# Changing a nanobody against a response regulator receiver domain

The target is a response regulator receiver domain-containing protein from Bauldia litoralis.

Target sequence: MTETHGKLAIFVLEDEFIIADEIASILEDAGHSVIGPAATVEAALARLQGDAVPDVAIIDANLRGDSSLPVAERLRELKVPFCLCTGYRSNDLTSEFGEVAMVQKPVSPRAILETIRKLAPVAGGA

Starting nanobody, numbered sequentially along the chain: DVQLQASGGGSVQAGGSLRLSCVASQNIYDFNGMGWYRQVPGSQRERVALINNDDTAYAGSVEGRFTISRDNAKNSIYLQMNNLKPEDSAVYYCRAWAEGFYWGQGTQVTVSS

In silico complex, binder last:
């Protein structure tokens, strides 16, 4: 599917190489650029210190047992809309992260691209 | 900043073999992974093979014919390409995943009928 929106800079946090590559390929095929991907909370926070703020972020909720909550908190400080990419849904994710868009693994191009489109709305809302 | 240099491309007849090499400027043991990708002009870049410390993965179109390998002491990955076909003709790129993705320069592979 070809996006009709402009090119977005999308930050990705994912610790599994094959999954990170799949997400990056989907986004690049749709005409977007990928920031990172970062594989750890530490790497993600370091990447988000720069002047070039991403338009949207896709972050894995759990990085091999480590919570990505600190990255989510930083993205909110930066006013960067984001979604969680997760292998499961639970009330614990909603309680921990609050109201947030979610994409369930295994990821599909349609699910990712629809979520990105919704997260990065064009001006016109009020 | 990671620098990657790919080499080993060339021209070969169908059924032949080539071996690509990619040398990294840093210790590749610490990378999250590396891989080979290829691109035909006018098309999107496609994943060919991936390798990390634990696993390898291949595109279906090359499985059984291509083998990715790694030599940590030489900071290098390789792609052994056997039984080459004209549809394998492309510019081949290596990519590393360190603190982000880094691309090498491409090396041309041309397979003639």
């Amino acid at each position: 599917m070809t996006e009709t929106h402009g090119k977005l800079a999308i930050f990705v946090l994912e610790d599994e190489f094959i999954i990170a590559d799949e997400i990056a390929s989907i986004l690049e095929d749709a005409g977007h650029s990928v920031i990172g991907p970062a594989a750890t909370v530490e790497a993600a926070l370091a990447r988000l210190q720069g002047d070039a703020v991403p338009d949207v972020a896709i972050i894995d909720a759990n990085l091999r047992g480590d919570s990505s909550l600190p990255v989510a908190e930083r993205l909110r400080e930066l006013k960067v809309p984001f979604c969680l990419c997760t292998g499961y849904r639970s009330n614990d994710l909603t309680s921990e992260f609050g109201e947030v868009a979610m994409v369930q693994k295994p990821v599909s191009p349609r699910a990712i691209l629809e979520t990105i489109r919704k997260l990065a709305p064009v001006a016109g809302g009020a | 900043d990671v620098q990657l240099q790919a080499s080993g491309g060339g021209s070969v007849q169908a059924g032949g073999s080539l071996r690509l090499s990619c040398v990294a400027s840093q210790n590749i043991y610490d990378f999250n992974g590396m891989g080979w990708y290829r691109q035909v002009p006018g098309s999107q870049r496609e994943r060919v093979a991936l390798i990390n410390n634990d696993d390898t993965a291949y595109a279906g179109s090359v499985e059984g014919r291509f083998t990715i390998s790694r030599d940590n002491a030489k900071n290098s990955i390789y792609l052994q390409m056997n039984n080459l076909k004209p549809e394998d003709s492309a510019v081949y790129y290596c990519r590393a995943w360190a603190e982000g993705f880094y691309w090498g320069q491409g090396t041309q592979v041309t397979v003639s009928s």

All structures here are computer models, and the binding outcomes drawn from them are predictions rather than measurements.

## Design 1: L50I

What does L50I, in the binder's CDR2, do to the starting baseline?

Prediction: It ranks about the same. Like leucine, isoleucine rests against Phe17 and Ile18 on a target helix. These greasy side chains are equal in size, so the site seems indifferent to where they branch. Leu50 stays.

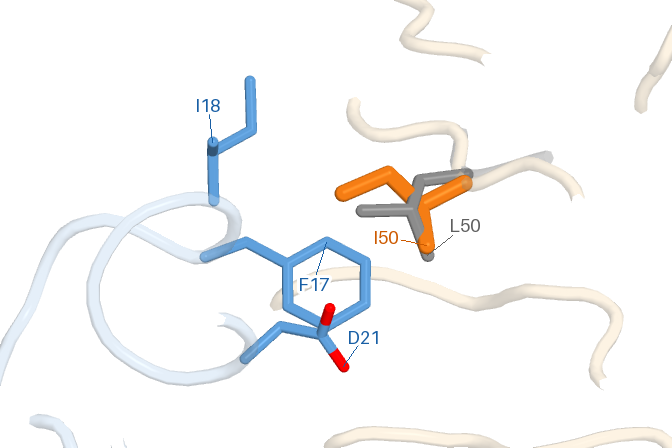
L50I beside target Phe17, Ile18 and Asp21, with the old side chain gray, the new one orange and target residues blue. Dashes in these pictures mark polar contacts in a single prediction; the text counts only contacts that most of the models share.

## Design 2: G33L

How does G33L, in CDR1, compare with the baseline?

Prediction: It ranks far worse. Binder Gly33 only grazes target Phe17, and with leucine there the complex cannot be modelled confidently. Glycine has no side chain, so a plausible reading is that the spot has too little room for a bulky one.

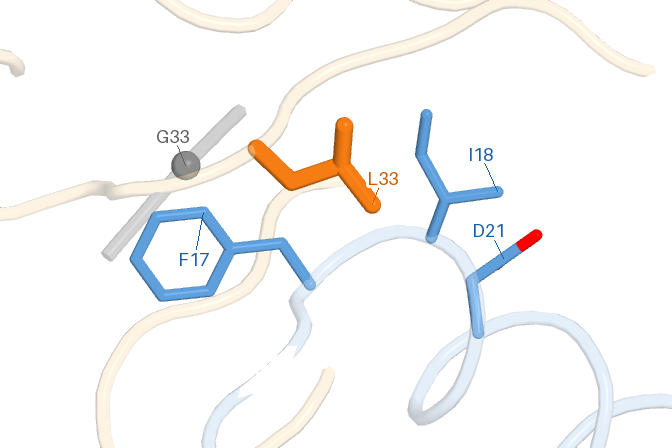
G33L with target Phe17, Ile18 and Asp21.

## Design 3: G33R + L50F + R95Q

What follows from G33R + L50F + R95Q, one change in each CDR?

Prediction: The design comes out far behind, with no reliable pose. Binder positions 33 and 50 both grow beside target Phe17, while neutral glutamine cannot reproduce the salt bridge from binder Arg95 to target Asp21. Any of these could be responsible.

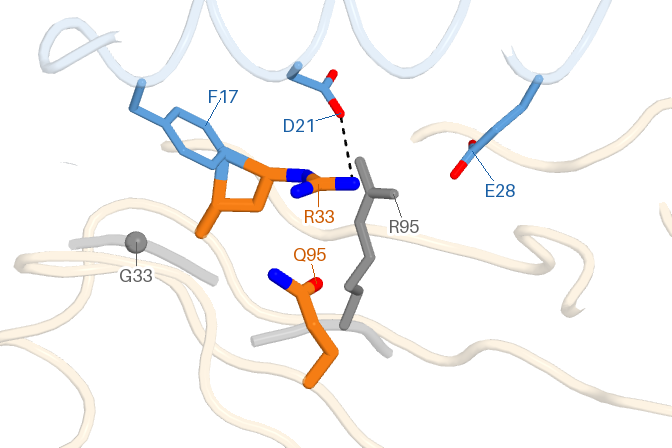
G33R and R95Q with target Phe17, Asp21 and Glu28.

## Design 4: G100V

What is the effect of G100V, in CDR3?

Prediction: The change is expected to reduce affinity. Binder Gly100 lightly touches Gly36 and Pro37 in a target loop, whereas valine presses against Gly36. That closer contact does not explain the drop, though valine's branched shape may restrict the binder's loop.

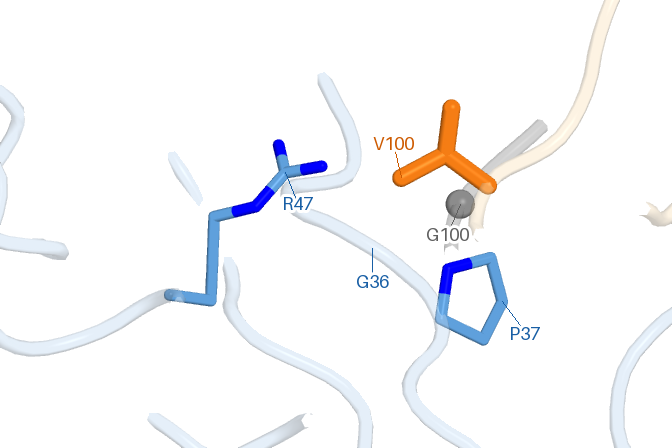
G100V with target Gly36, Pro37 and Arg47.

## Design 5: I51Y

Where does I51Y, in CDR2, leave the design?

Prediction: It finishes about level with the baseline. Isoleucine and tyrosine alike make only glancing contact with target Phe17, so this side chain probably contributes little to the interface. The change is not kept.

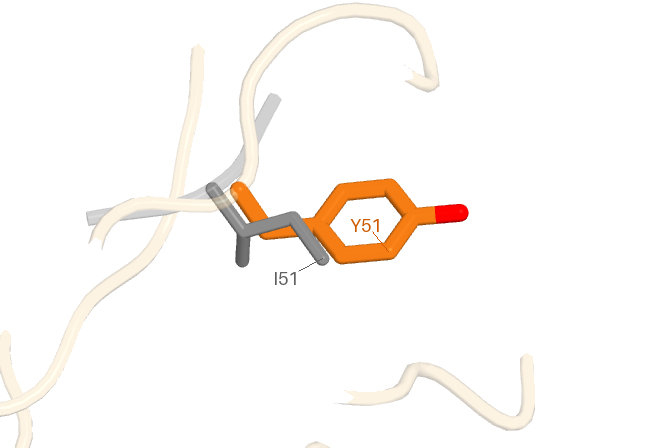
I51Y, with no target residue close enough to be drawn.

## Design 6: G33F + R95T + G100Y

How does the binder fare with G33F + R95T + G100Y?

Prediction: Affinity is predicted to be much lower, and the pose is uncertain. Aromatic rings replace the binder's glycines near target Phe17 and Gly36, and threonine removes the positive charge that pairs with target Asp21. Crowding and lost charge are both plausible causes.

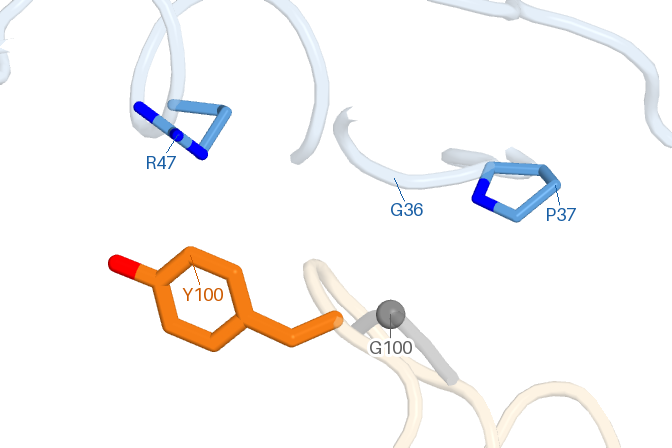
G100Y with target Gly36, Pro37 and Arg47.

## Design 7: N32M + L50A + F101M

What happens with N32M + L50A + F101M?

Prediction: The design ranks worse, and no dependable pose emerges. In the baseline, binder Phe101 lies against target Phe17, Asp21, Ala24 and Pro37, and its backbone hydrogen-bonds to that of Gly36. Methionine lacks its flat ring, and alanine at binder position 50 offers Phe17 and Ile18 less surface. Lost packing may matter, although binder Asn32, at the interface's edge, changes too.

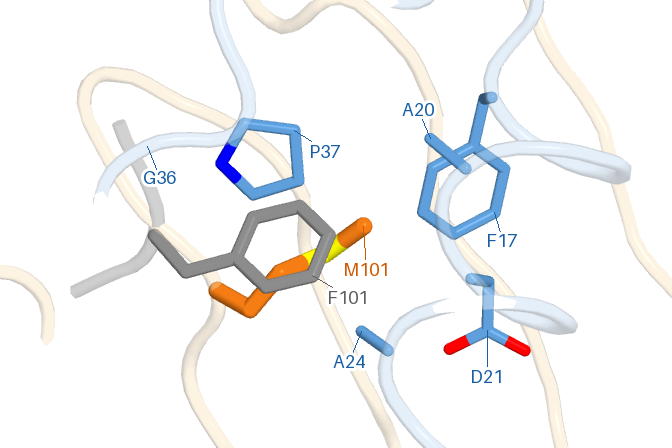
F101M with target Phe17, Asp21, Ala24, Gly36 and Pro37.

## Design 8: G33D + I51L + N52Y

How does G33D + I51L + N52Y, spanning CDR1 and CDR2, perform?

Prediction: The predicted effect is strongly negative. All the original residues only brush target Phe17, and the variant cannot be placed with confidence. Aspartate brings negative charge toward an already acidic surface and tyrosine adds bulk, but their effects cannot be separated.

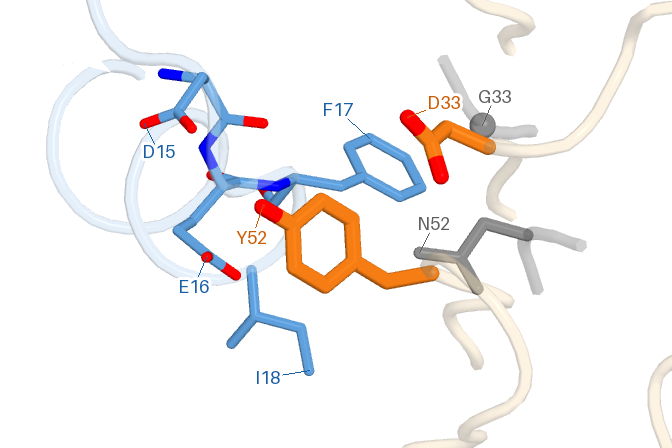
N52Y and G33D, laid onto the baseline's pose, with target Asp15, Glu16, Phe17 and Ile18.

## Design 9: L50N + I51Y + R95I

What does L50N + I51Y + R95I do?

Prediction: It falls far behind, with an unresolved pose. I51Y makes little difference alone, so suspicion falls on the other changes. Asparagine puts a polar group where leucine meets target Phe17 and Ile18, and isoleucine cannot form a salt bridge with target Asp21.

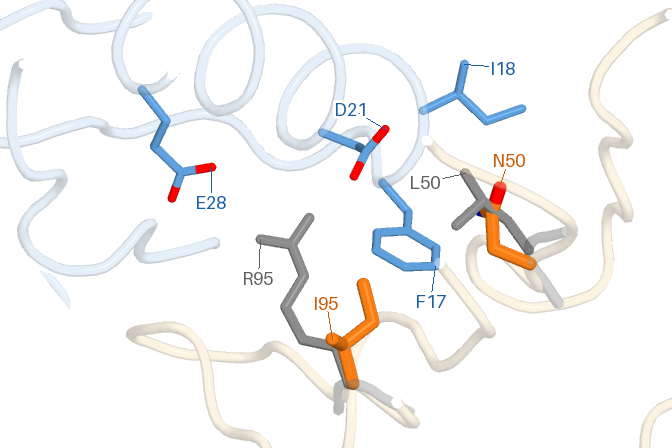
R95I and L50N, laid onto the baseline's pose, with target Phe17, Ile18, Asp21 and Glu28.

## Design 10: N32D + L50R + R95A

How does N32D + L50R + R95A rank?

Prediction: It ranks far worse, and its placement on the target is uncertain. The binder loses the arginine that pairs with target Asp21, gains one at the hydrophobic Phe17 and Ile18 patch, and adds an acid near Phe17 and Ala39. The charges may simply be in unsuitable places.

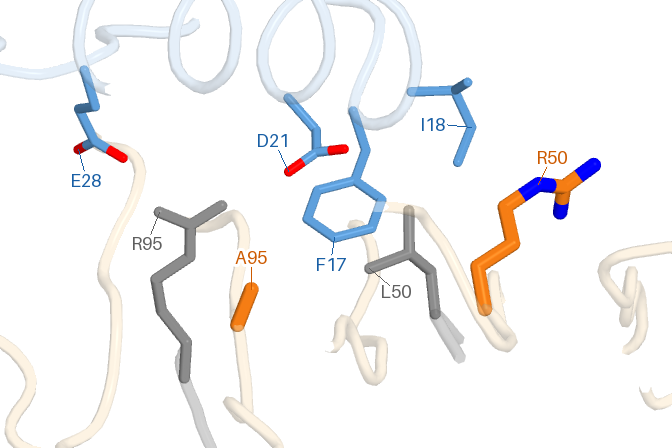
L50R and R95A with target Phe17, Ile18, Asp21 and Glu28.

## Design 11: N32G + L50M + R95S

What comes of N32G + L50M + R95S?

Prediction: Lower affinity is expected, and the model gives no trustworthy pose. Methionine keeps binder position 50 hydrophobic, but serine cannot supply a charge for target Asp21, and glycine may loosen CDR1. Every design so far that replaces binder Arg95 ranks worse, though none changes it alone.

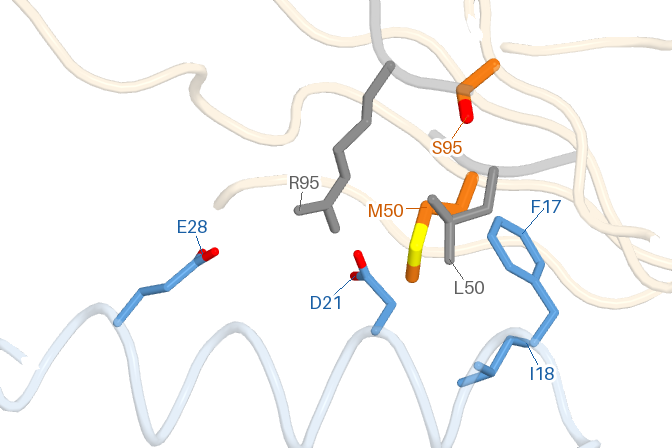
L50M and R95S with target Phe17, Ile18, Asp21 and Glu28.

## Design 12: G33S + E99D + G100R

How does G33S + E99D + G100R compare with the baseline?

Prediction: It comes out ahead and becomes the new baseline. Binder Ser33 packs against target Phe17, which glycine only grazes, so a small side chain apparently fits where leucine may not. Binder Asp99 still skims target Pro37 and Ala38 but loses glutamate's faint contact with target Arg47.

Binder Arg100 leans on target Gly36. Valine does too and ranks worse, so that contact alone cannot explain the gain. Added positive charge may suit this acidic target, but the credit belongs to the set.

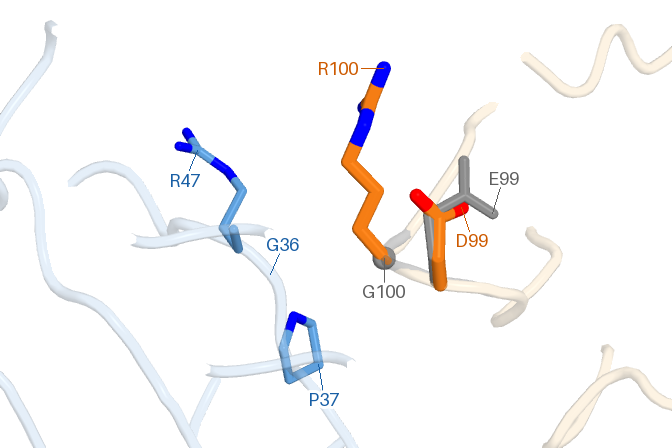
E99D and G100R with target Gly36, Pro37 and Arg47.

## Design 13: N52Q

What does N52Q, in CDR2, do to this baseline?

Prediction: The change is expected to reduce affinity sharply. Binder Asn52 now sits against target Phe17, and glutamine does the same, so the contacts leave the drop unexplained. The same amide on a longer arm may fit less well.

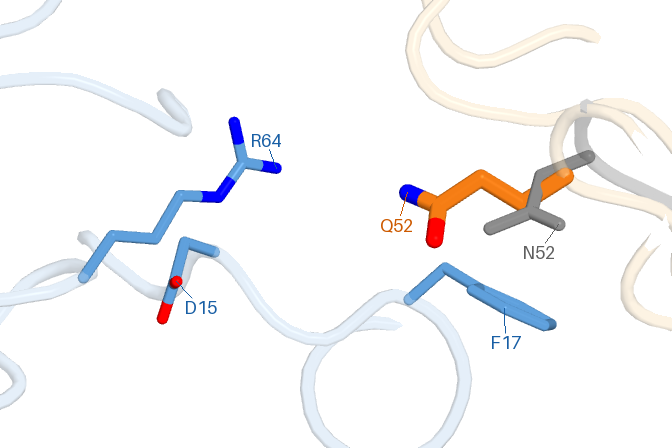
N52Q with target Asp15, Phe17 and Arg64.

## Design 14: N32L

What is the effect of N32L, in CDR1?

Prediction: Predicted affinity is much lower. Binder Asn32 lightly touches target Phe17 and Ala39, while leucine brushes only Ala39. Elsewhere, the binder's framework Tyr37 stops packing against target Asp21. This suggests that a peripheral residue can influence how the central ones sit.

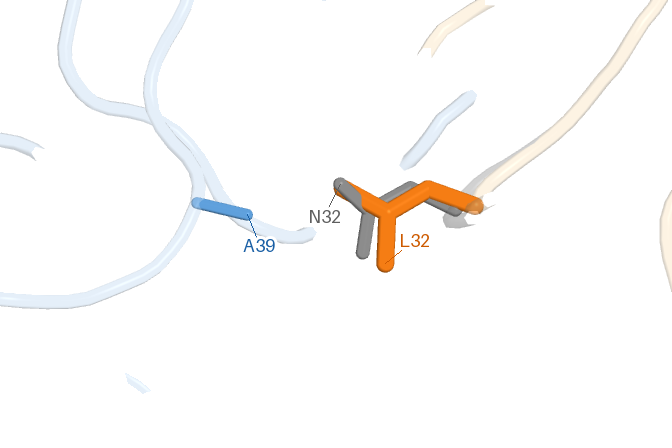
N32L with target Ala39.

## Design 15: S33T + L50T + F101M

How does the binder fare with S33T + L50T + F101M?

Prediction: It ranks far worse, without a convincing pose. Threonine adds a branch at binder position 33, beside target Phe17, and replaces Leu50, which now covers target Phe17, Ile18 and Asp21, with something shorter and more polar. Methionine removes the ring lying on target Ala24 and Pro37. No single change can be blamed.

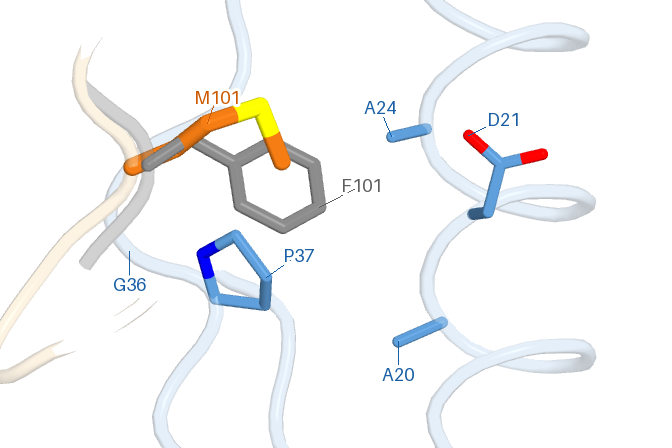
F101M, laid onto the baseline's pose, with target Asp21, Ala24, Gly36 and Pro37.

## Design 16: F101Y

What follows from F101Y, in CDR3?

Prediction: The change is expected to enhance affinity, and it joins the baseline. Tyrosine keeps the packing on target Pro37 and the backbone hydrogen bond with Gly36. It gives up packing on target Ala24 but gains a hydrogen bond to the backbone of Asp21. The added hydroxyl probably explains the gain, letting one residue link the target's helix and loop through hydrogen bonds.

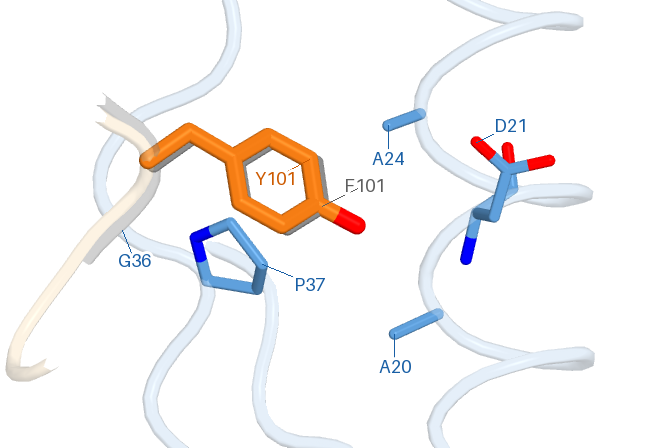
F101Y with target Ala20, Asp21, Ala24, Gly36 and Pro37.

## Design 17: S33G + N52E + D99E

Where does S33G + N52E + D99E leave the design?

Prediction: It lands far behind, and the pose is unreliable. Binder positions 33 and 99 revert to their starting residues, removing serine's contact with target Phe17. Glutamate at binder position 52 is long like glutamine, and might also be repelled by target Asp15 and Glu16. The reversions prevent a firm attribution.

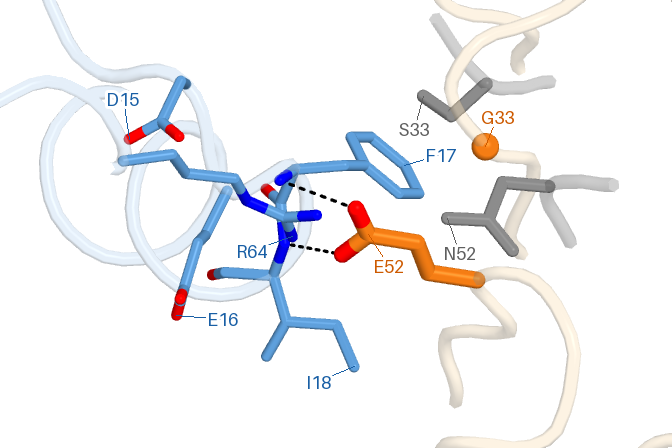
N52E and S33G with target Asp15, Glu16, Phe17, Ile18 and Arg64.

## Design 18: L50V + W97I + Y101V

What happens with L50V + W97I + Y101V?

Prediction: The predicted effect is strongly negative, and the binder shifts position. In the baseline, binder Trp97 spans target Asp15, Phe17, Ala20, Pro37 and Ala39 and hydrogen-bonds to the Pro37 backbone. Isoleucine reaches only Asp21 and Pro37. Binder Val101 moves to target Glu28 and Val34, losing tyrosine's hydrogen bonds, while Val50 keeps Phe17 but loses Asp21.

Binder Gln44 and Arg100 also leave target Asp29 and Gly36. New bonds form, from binder Arg95 to target Glu28 and the Asp21 backbone, and from binder Asp99 to Gly36. They apparently cannot make up for the lost contacts.

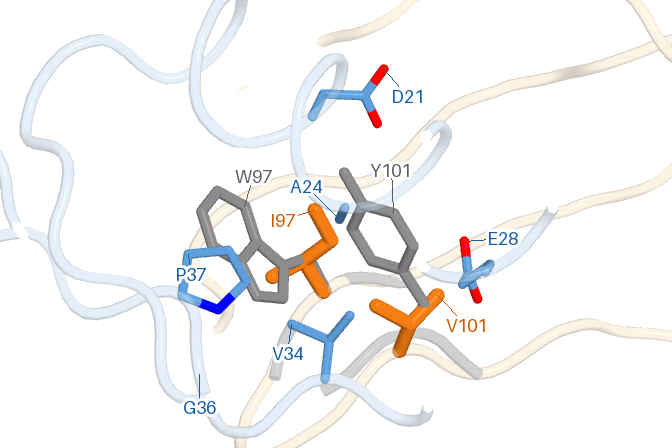
W97I and Y101V, with the baseline binder laid onto this design's pose, beside target Asp21, Glu28, Val34, Gly36 and Pro37.

## Design 19: L50Y

What does L50Y, in CDR2, do?

Prediction: It ranks far worse. Binder Leu50 nestles against target Phe17 and Asp21, and with tyrosine no confident model of the complex is found. Since isoleucine is tolerated in the starting design, the ring is probably too large or rigid for this space.

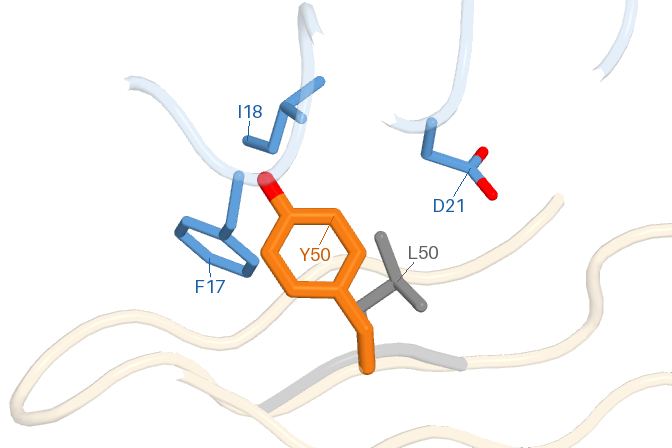
L50Y, laid onto the baseline's pose, with target Phe17, Ile18 and Asp21.

## The final design

Design 16 is the best overall, carrying G33S + E99D + G100R + F101Y. It ranks far better than the start, and its interface is modelled with confidence.

Final sequence: DVQLQASGGGSVQAGGSLRLSCVASQNIYDFNSMGWYRQVPGSQRERVALINNDDTAYAGSVEGRFTISRDNAKNSIYLQMNNLKPEDSAVYYCRAWADRYYWGQGTQVTVSS

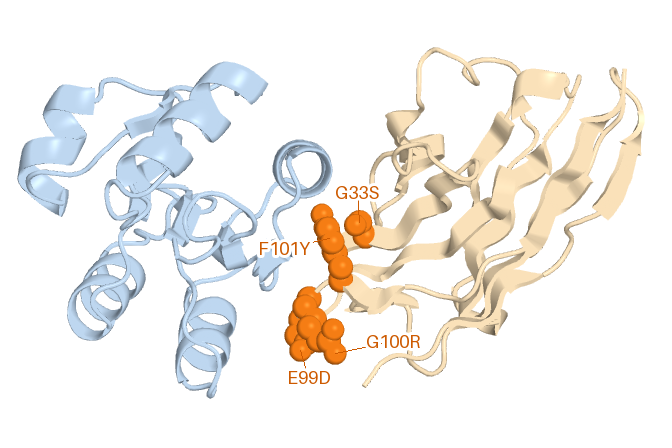
The final complex, with the target pale blue, the binder pale orange and side chains that differ from the start as orange spheres.

## What this target wants from a binder

The predictions favor positive charge facing target Asp21. Binder Arg47 and Arg95 form salt bridges with it, and Tyr37 adds a hydrogen bond. Farther along, binder Gln44 holds the backbone of target Asp29.

Around target Phe17, they favor modest side chains: serine at binder position 33, a medium-sized aliphatic residue at 50 and asparagine at 52. Binder Asp55 also packs on Phe17, and Ala57 on Ile18.

At the target's Gly36 and Pro37 loop, they favor aromatic residues that can also hydrogen-bond, namely binder Trp97 and Tyr101, with tyrosine preferred to phenylalanine. Binder Asp99 and Arg100 are supported only together with Ser33.

The clearest changes to avoid are leucine at binder position 32 or 33, tyrosine at 50, glutamine at 52 and, less severely, valine at 100. Replacing Arg95 or removing the rings at 97 and 101 also looks unfavorable in the predictions, though that evidence comes only from combined changes.